# Nanobody substitutions against a bacterial cysteine-rich CPCC domain-containing protein

Target, cysteine-rich CPCC domain-containing protein: MKKIALNEYCPCCGYNSFDPEKRLELEICQICYWEDDPLQFNDPKLEYSCNLVSLEQAQKNFDEIGVSFHDMKMYCRKITKEDKRNPAW

Starting nanobody, numbered sequentially rather than by an antibody scheme: DVQLVESGGGLVQPGGSLRLSCAASGFTDSIYAMGWFRQAPGKEREFIGGILIKTGTTYYAVSVKGRFTISRDNSKNTLYLQMNSLRPEDTAVYYCAALVVLNRETGELKMYWGQGTLVTVSS

Structure prediction before any mutation:
């Protein structure tokens, strides 16, 4: 998995959910419910850290069902036209 | 030469306690996070818990939450793992890890590992 700049874009869903100054500080993406865990960002295959699924699996989950992990769907907010996705996504 | 040196491992009875230490030295870049992992024979290395250096925030794997506590001595760059209520399934080699952010614009990070210290929980 290619490394992504520590910017406002969530590494799981690509939407602008994060404050760049607070990246890797365990903030939760409101769109996909990914918790910004530095260890899982460093090792996208690492499971059972802050997130039960790896970043790699969370990306697949978001593509398929719109959430990083299926149990968290009810906590996610819907994407609106105000949300911007990483142009390189 | 970057080093992480674990100590404090040993043999302990079920229900007992043990405190592991990890001394970090030789880092030229600021350490961003530190953590503990363990690996039992025949199993993959698993995350135990970590600490964010900037905020002091600790977090733990579900398997050890409530039993293990991470702390750090800021003056000595030493990470601790207090293990209470130990069980035979906690038997493993315990590894200290330190994470450095090499480049925020590319997202390049680097993880450094210690050599490990053995913890055996057996009656």
């Amino acid at each position: 998995m290619k490394k992504i700049a520590l910017n406002e874009y969530c590494p799981c869903c690509g939407y602008n959910s994060f404050d760049p100054e607070k990246r890797l500080e365990l903030e939760i993406c409101q769109i996909c419910y990914w918790e910004d865990d530095p260890l899982q960002f460093n090792d996208p295959k690492l499971e059972y850290s802050c997130n039960l699924v790896s970043l790699e699996q969370a990306q697949k989950n978001f593509d398929e069902i719109g959430v990083s992990f299926h149990d968290m769907k009810m906590y996610c907010r819907k994407i609106t036209k105000e949300d911007k996705r990483n142009p390189a996504w | 030469d970057v080093q992480l040196v674990e100590s404090g491992g040993g043999l302990v009875q079920p229900g007992g306690s043990l405190r592991l230490s990890c001394a970090a030295s030789g880092f030229t870049d600021s350490i961003y996070a530190m953590g503990w992992f363990r690996q039992a024979p025949g199993k993959e290395r698993e995350f135990i818990g970590g600490i964010l250096i900037k905020t002091g925030t600790t977090y733990y794997a579900v398997s050890v939450k409530g039993r293990f506590t991470i702390s750090r001595d800021n003056s000595k760059n030493t990470l601790y793992l207090q293990m209470n209520s130990l069980r035979p399934e906690d038997t493993a080699v315990y590894y200290c890890a330190a994470l450095v952010v090499l480049n925020r614009e590319t997202g390049e990070l680097k993880m450094y590992w210690g050599q490990g210290t053995l913890v055996t929980v057996s009656s």

All structures here are computer models, and every effect on binding is predicted from them rather than measured.

## CDR2 and CDR3 against the target's N-terminal region

The first design carries K54R in CDR2, where Lys54 rests against target Glu25 and forms a salt bridge with it. Carrying K54R, the binder is predicted to bind like the starting sequence, which remains the incumbent. Arg54 keeps the salt bridge without the close packing, and binder Tyr32 loses its hydrogen bond to the target's Leu24 backbone. Either positive side chain seems to suit this acidic partner.

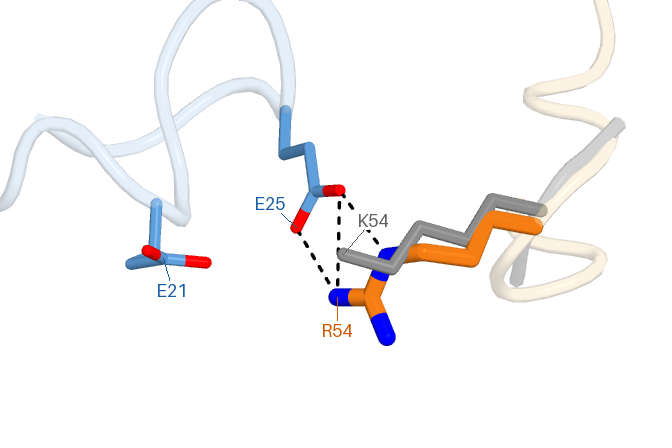
K54R, with the old side chain in gray, the new one in orange and target Glu21 and Glu25 in blue. Dashes in these pictures mark polar contacts in a single prediction; some don't hold up in repeat predictions, and the text doesn't count them.

T106E changes a CDR3 threonine that only grazes target Lys3, Ile4 and Ala5. Following this substitution, the target is expected to be bound about as well as by the incumbent, so Thr106 stays. Glu106 is just as peripheral, and binder Leu109 loses contact with target Leu24. The added charge forms no salt bridge with Lys3, which may explain why it brings no benefit.

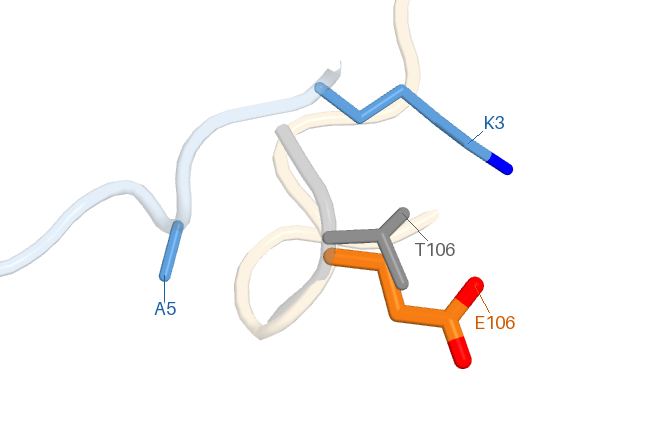
T106E beside target Lys3 and Ala5.

G107R places arginine at the next CDR3 position, where glycine lightly contacts target Lys3 through Leu6 and Phe41. Under G107R, predicted affinity goes down sharply, and the substitution is dropped. Arg107 lies against Leu6 and hydrogen-bonds to the target backbone at Leu6 and Pro20. However, binder Arg104 loses its packing and backbone-to-backbone hydrogen bond with Leu6, and binder Tyr59 loses its hydrogen bond to target Asp37. Making room for arginine probably shifts the binder out of position.

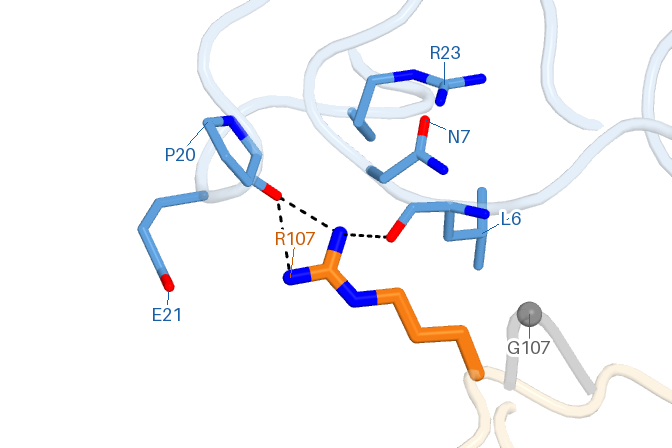
G107R near target Leu6, Pro20 and Arg23, with the old binder laid onto the new pose.

L52I alters a CDR2 leucine that sits against target Glu25, Leu26 and Pro38. The sequence containing L52I is predicted to bind more tightly and becomes the incumbent. Ile52 keeps the Leu26 and Pro38 contacts but not the one with Glu25. Binder Lys54 gains a hydrogen bond to the target's Glu21 backbone, while binder Tyr32 slips off Pro38. Branching closer to the backbone may fit this hydrophobic patch better, though the contacts alone do not settle it.

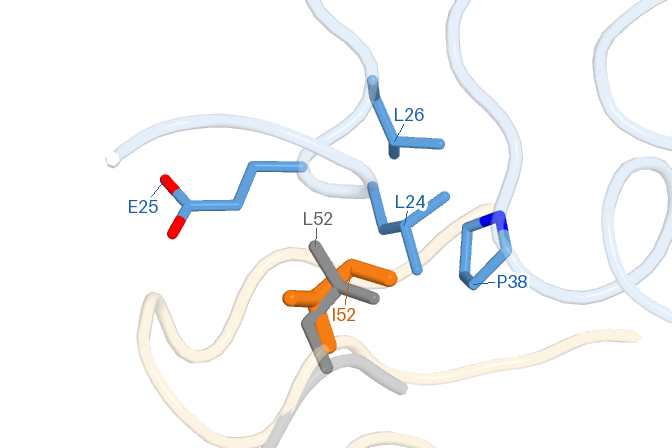
L52I with target Leu24, Glu25, Leu26 and Pro38.

E105M replaces a CDR3 glutamate that merely brushes target Ala5. When it is introduced, the modelled complex is about as tight as before, and the incumbent stands. Met105 makes the same marginal contact. This side chain apparently contributes little, whether charged or hydrophobic.

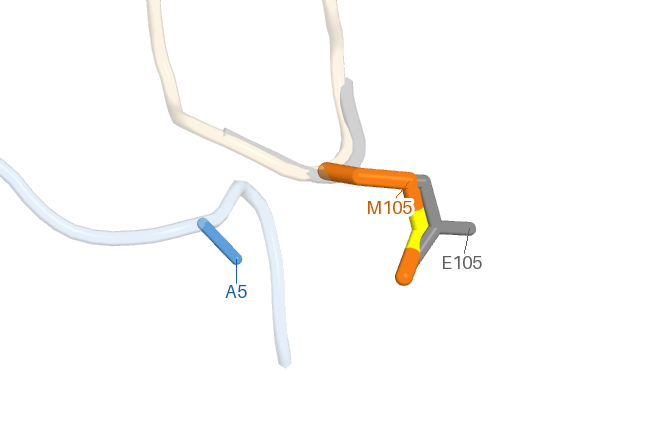
E105M next to target Ala5.

G107L puts leucine in place of the glycine that skims target residues 3 to 6 and Phe41. In this variant, predicted recognition of the target is far poorer than in the incumbent, so glycine is retained. Leu107 contacts target Ile4, Ala5, Leu6 and Phe41, and binder Thr57 meets target Leu26. Against that, the binder loses the Arg104 backbone bond to Leu6, the Lys54 bond to Glu21 and the Leu109 contact with Leu24. The hydrophobic chemistry matches the surroundings, but the bulk likely displaces the loop.

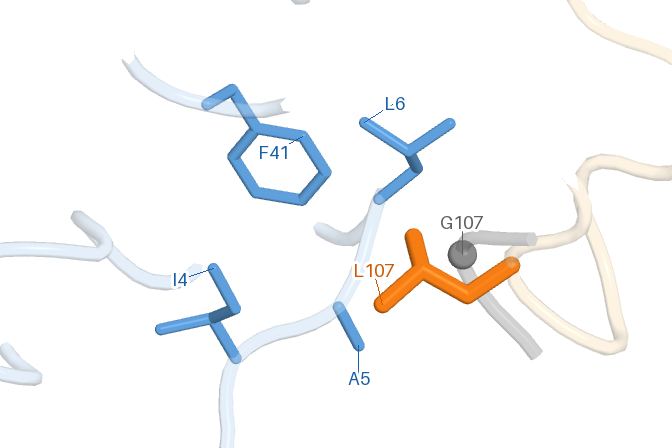
G107L with target Ile4, Ala5, Leu6 and Phe41.

R104W changes the CDR3 arginine that lies against target Leu6, pairs with its backbone and hydrogen-bonds to the backbone of target Pro20. Carrying R104W, the binder is expected to bind much like the incumbent, which keeps its place. Trp104 preserves both Leu6 interactions and exchanges the Pro20 bond for packing against target Leu24. The large ring plausibly compensates for the missing polar contact.

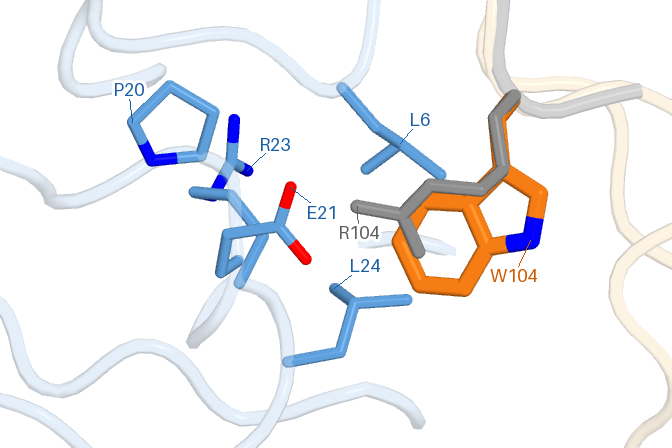
R104W near target Leu6, Pro20, Arg23 and Leu24.

## CDR1 and CDR2 around target Asp37 and Pro38

A33R lengthens a CDR1 alanine that just reaches Pro38, in a target helix. Following A33R, the target is predicted to be bound far worse than by the incumbent, and the design is set aside. The variant cannot be placed reliably on the target, so its contacts offer no explanation. One possibility is that a long, charged side chain has no room beside the helix.

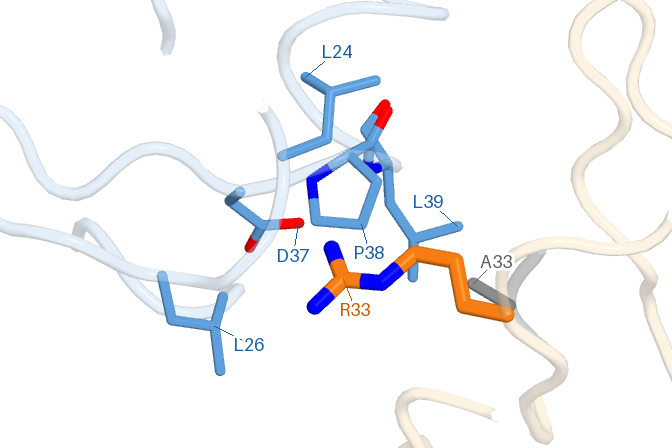
A33R near target Asp37, Pro38 and Leu39, with the variant laid onto the earlier design's pose.

Y59L removes a CDR2 tyrosine that contacts target Leu26, Asp37 and Cys50 and hydrogen-bonds to Asp37. Under Y59L, computed affinity goes down, and tyrosine stays. Leu59 retains only Cys50, and binder Phe37, Phe47 and Met111 lose contact with target Leu46, Ser49 and Leu39, respectively. Binder Thr57 gains packing with Leu26, and binder Arg104 gains a hydrogen bond to the target's Leu6 backbone. These probably cannot replace the reach of the ring and its hydroxyl.

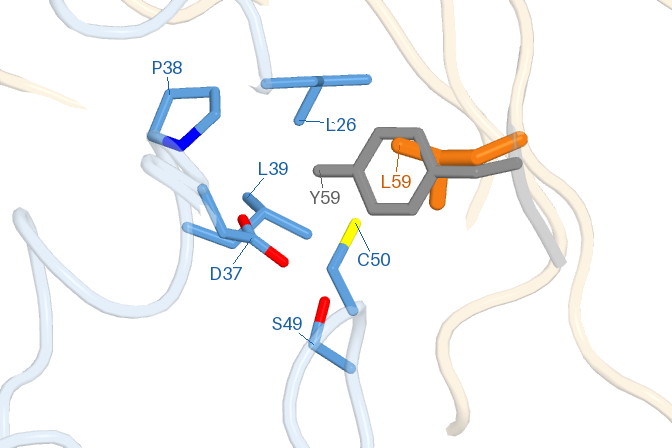
Y59L with target Leu26, Asp37, Ser49 and Cys50.

## CDR3 beside target Leu6, Phe41 and Asn42

G107S adds a small polar side chain where glycine lies loosely beside target residues 3 to 6 and Phe41. The sequence containing G107S is predicted to bind more tightly, and it becomes the incumbent, with L52I retained. Ser107 nestles against target Ala5 and Phe41 and hydrogen-bonds to the Leu6 backbone. The binder's Arg104, Lys54 and Leu109 lose the same interactions as with G107L, so those losses alone cannot explain the leucine result. Serine seems small enough to fit while supplying its own bond to Leu6.

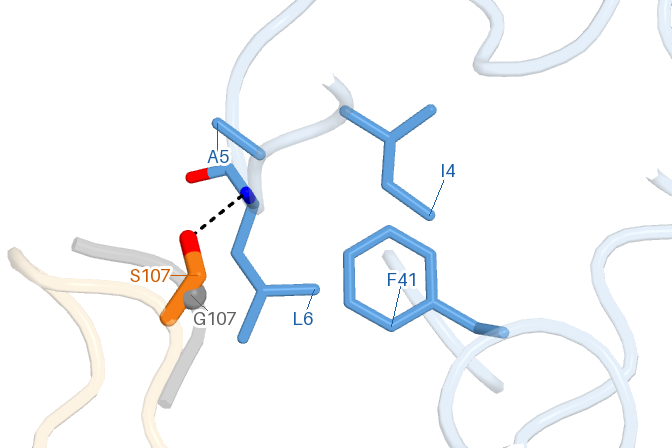
G107S with target Ile4, Ala5, Leu6 and Phe41.

K110E reverses the charge of a CDR3 lysine at the fringe of the interface, near target Asn42. When K110E is introduced, the predicted strength of the complex is essentially no different, and lysine is kept. Glu110 likewise only grazes Asn42, suggesting that charge matters little here.

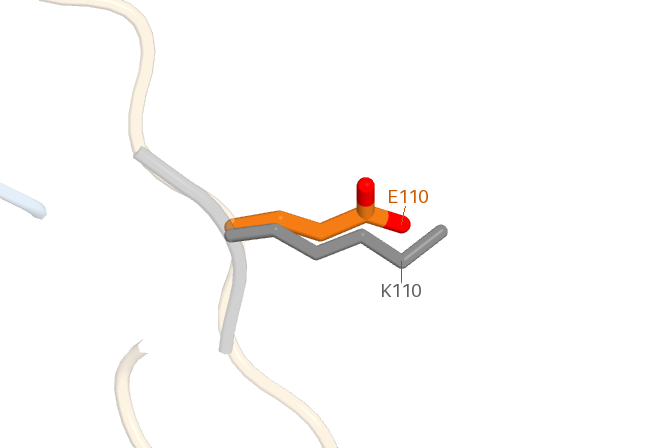
K110E, with no target residue close enough to be drawn.

S107W replaces the serine that touches target Ala5 and Phe41 and bonds to the Leu6 backbone. In the S107W variant, modelled recognition is much poorer than in the incumbent, which is unchanged. Trp107 packs only against Leu6, with no hydrogen bond. Binder Arg104 loses its hold on target Leu6 and Pro20, and binder Leu109 leaves Phe41. The indole is probably too large for the space and disturbs its neighbours.

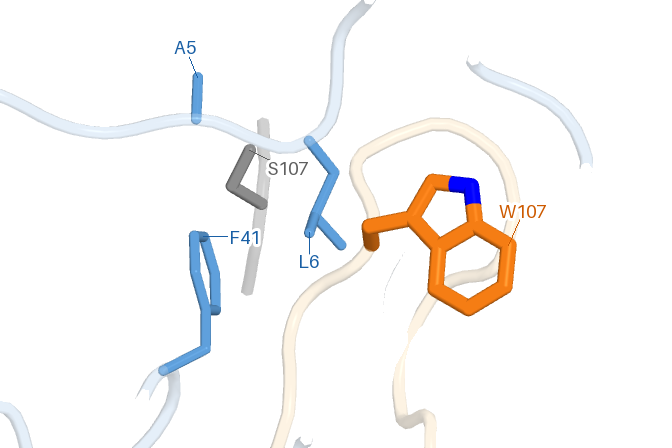
S107W beside target Ala5, Leu6 and Phe41.

## The three CDRs around the target helix and nearby loops

A33V enlarges the CDR1 alanine, which in the current incumbent sits directly against target Pro38. Carrying A33V, the binder is predicted to bind better, and this design takes over as the incumbent. Val33 contacts both Pro38 and Leu39, and binder Thr55 meets target Glu25. Binder Arg104 moves its hydrogen bond from the target backbone at Pro20 to Arg23, while binder Ser107 loses contact with Ala5. A compact hydrophobic group likely fills a gap by the helix that cannot accommodate arginine.

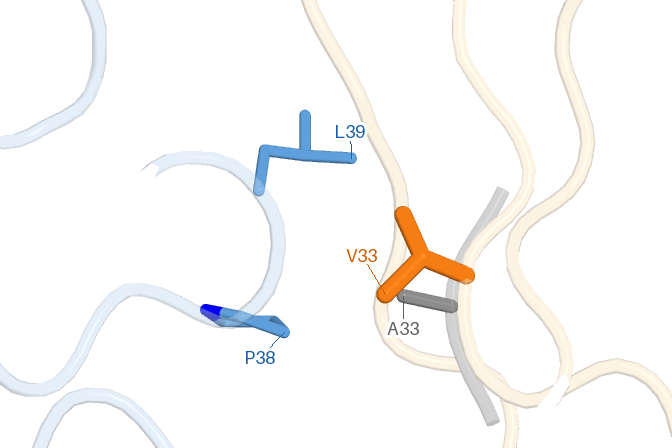
A33V next to target Pro38 and Leu39.

S107M exchanges the CDR3 serine, still bonded to the target's Leu6 backbone and touching Phe41, for methionine. Following S107M, the target is expected to be bound far more weakly than by the incumbent, so serine remains. Met107 lies against target Ile4, Ala5 and Phe41 but lacks the hydrogen bond. Binder Arg104 switches back from Arg23 to Pro20, and binder Phe37 loses target Leu46. Even a flexible side chain appears too big here, despite the extra packing.

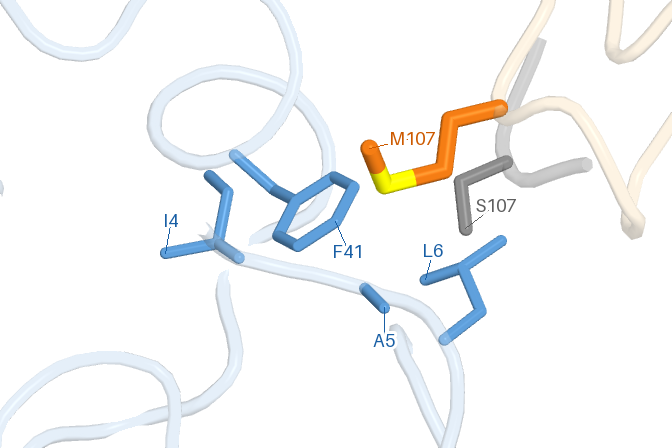
S107M with target Ile4, Ala5, Leu6 and Phe41.

R104N shortens the CDR3 arginine that now hydrogen-bonds to the backbone of target Arg23. Under R104N, predicted affinity falls steeply, and the incumbent holds. Asn104 makes only faint contact with target Leu6, and binder Tyr32 loses its packing with target Pro38. Since tryptophan is tolerated, reach toward the target's Pro20 to Leu24 loop may matter more than charge, although that comparison involves an earlier incumbent.

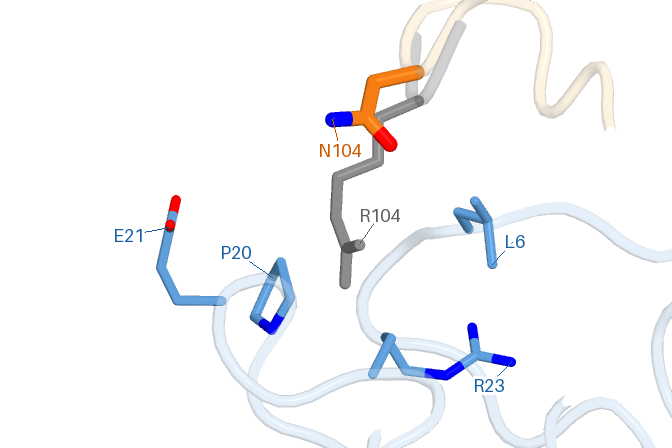
R104N near target Leu6, Pro20, Glu21 and Arg23.

Y59K puts lysine in place of the CDR2 tyrosine that spans target Leu26, Asp37 and Cys50 and bonds to Asp37. The sequence containing Y59K is predicted to bind much more loosely and is not carried forward. Lys59 keeps Leu26 and Cys50 and forms a salt bridge with target Glu35, but it gives up Asp37. Binder Tyr32 loses its Leu24 backbone bond and Pro38 contact, and binder Ile52 loses a Glu25 contact present in the incumbent. Binder Thr57 and Ser107 gain packing with target Leu26 and Ala5, respectively. As with leucine, the likely cost is losing the ring and its bond to Asp37.

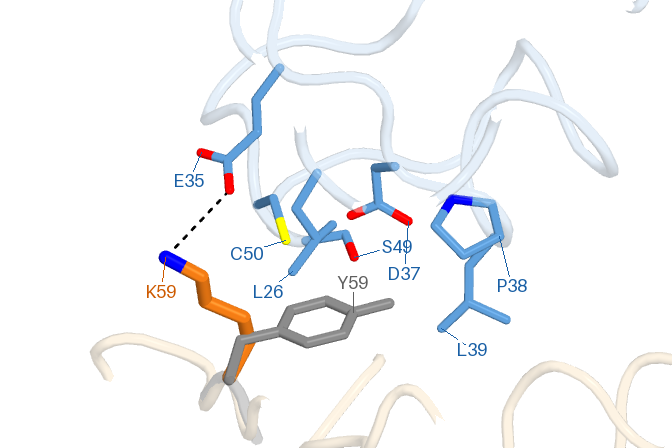
Y59K with target Leu26, Glu35, Asp37 and Cys50.

## The interface as a whole

The best design combines A33V/L52I/G107S. It is predicted to bind far better than the starting nanobody, and its interface is modelled with confidence.

Final sequence: DVQLVESGGGLVQPGGSLRLSCAASGFTDSIYVMGWFRQAPGKEREFIGGIIIKTGTTYYAVSVKGRFTISRDNSKNTLYLQMNSLRPEDTAVYYCAALVVLNRETSELKMYWGQGTLVTVSS

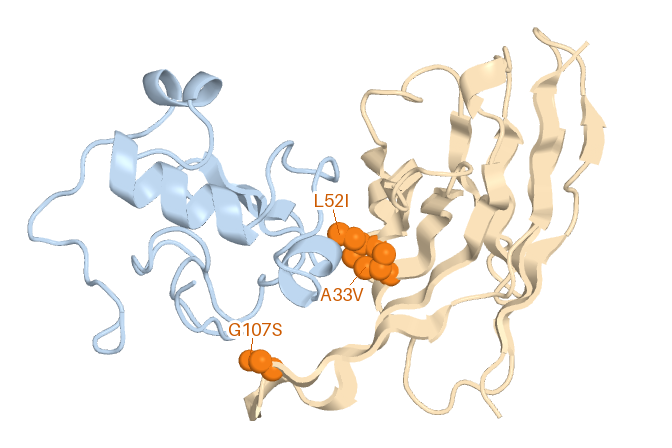
The whole final complex, with the target in pale blue, the binder in pale orange and the side chains of A33V/L52I/G107S as orange spheres.

The predictions favor hydrophobic coverage of the target helix bearing Pro38, Leu39, Phe41 and Asn42. The binder supplies it through Tyr32, Val33, Ile52, Leu99, Leu109 and Met111, together with framework Phe37 and Phe47. Compact, branched side chains do best among those tried at positions 33 and 52.

Around that core, they favor specific polar partners on the binder: tyrosine at 59 for target Asp37, lysine or arginine at 54 for target Glu25, and serine at 107 for the target's Leu6 backbone. Binder position 104 appears to need a side chain large enough to reach the loop around target Arg23.

The choices to avoid are bulk at binder position 107, arginine at 33, a short residue such as asparagine at 104, and leucine or lysine at 59. The substitutions tried at peripheral positions 105, 106 and 110 make little predicted difference. Overall, the models favor modest changes that fit the available space over larger ones that add contacts while disrupting others.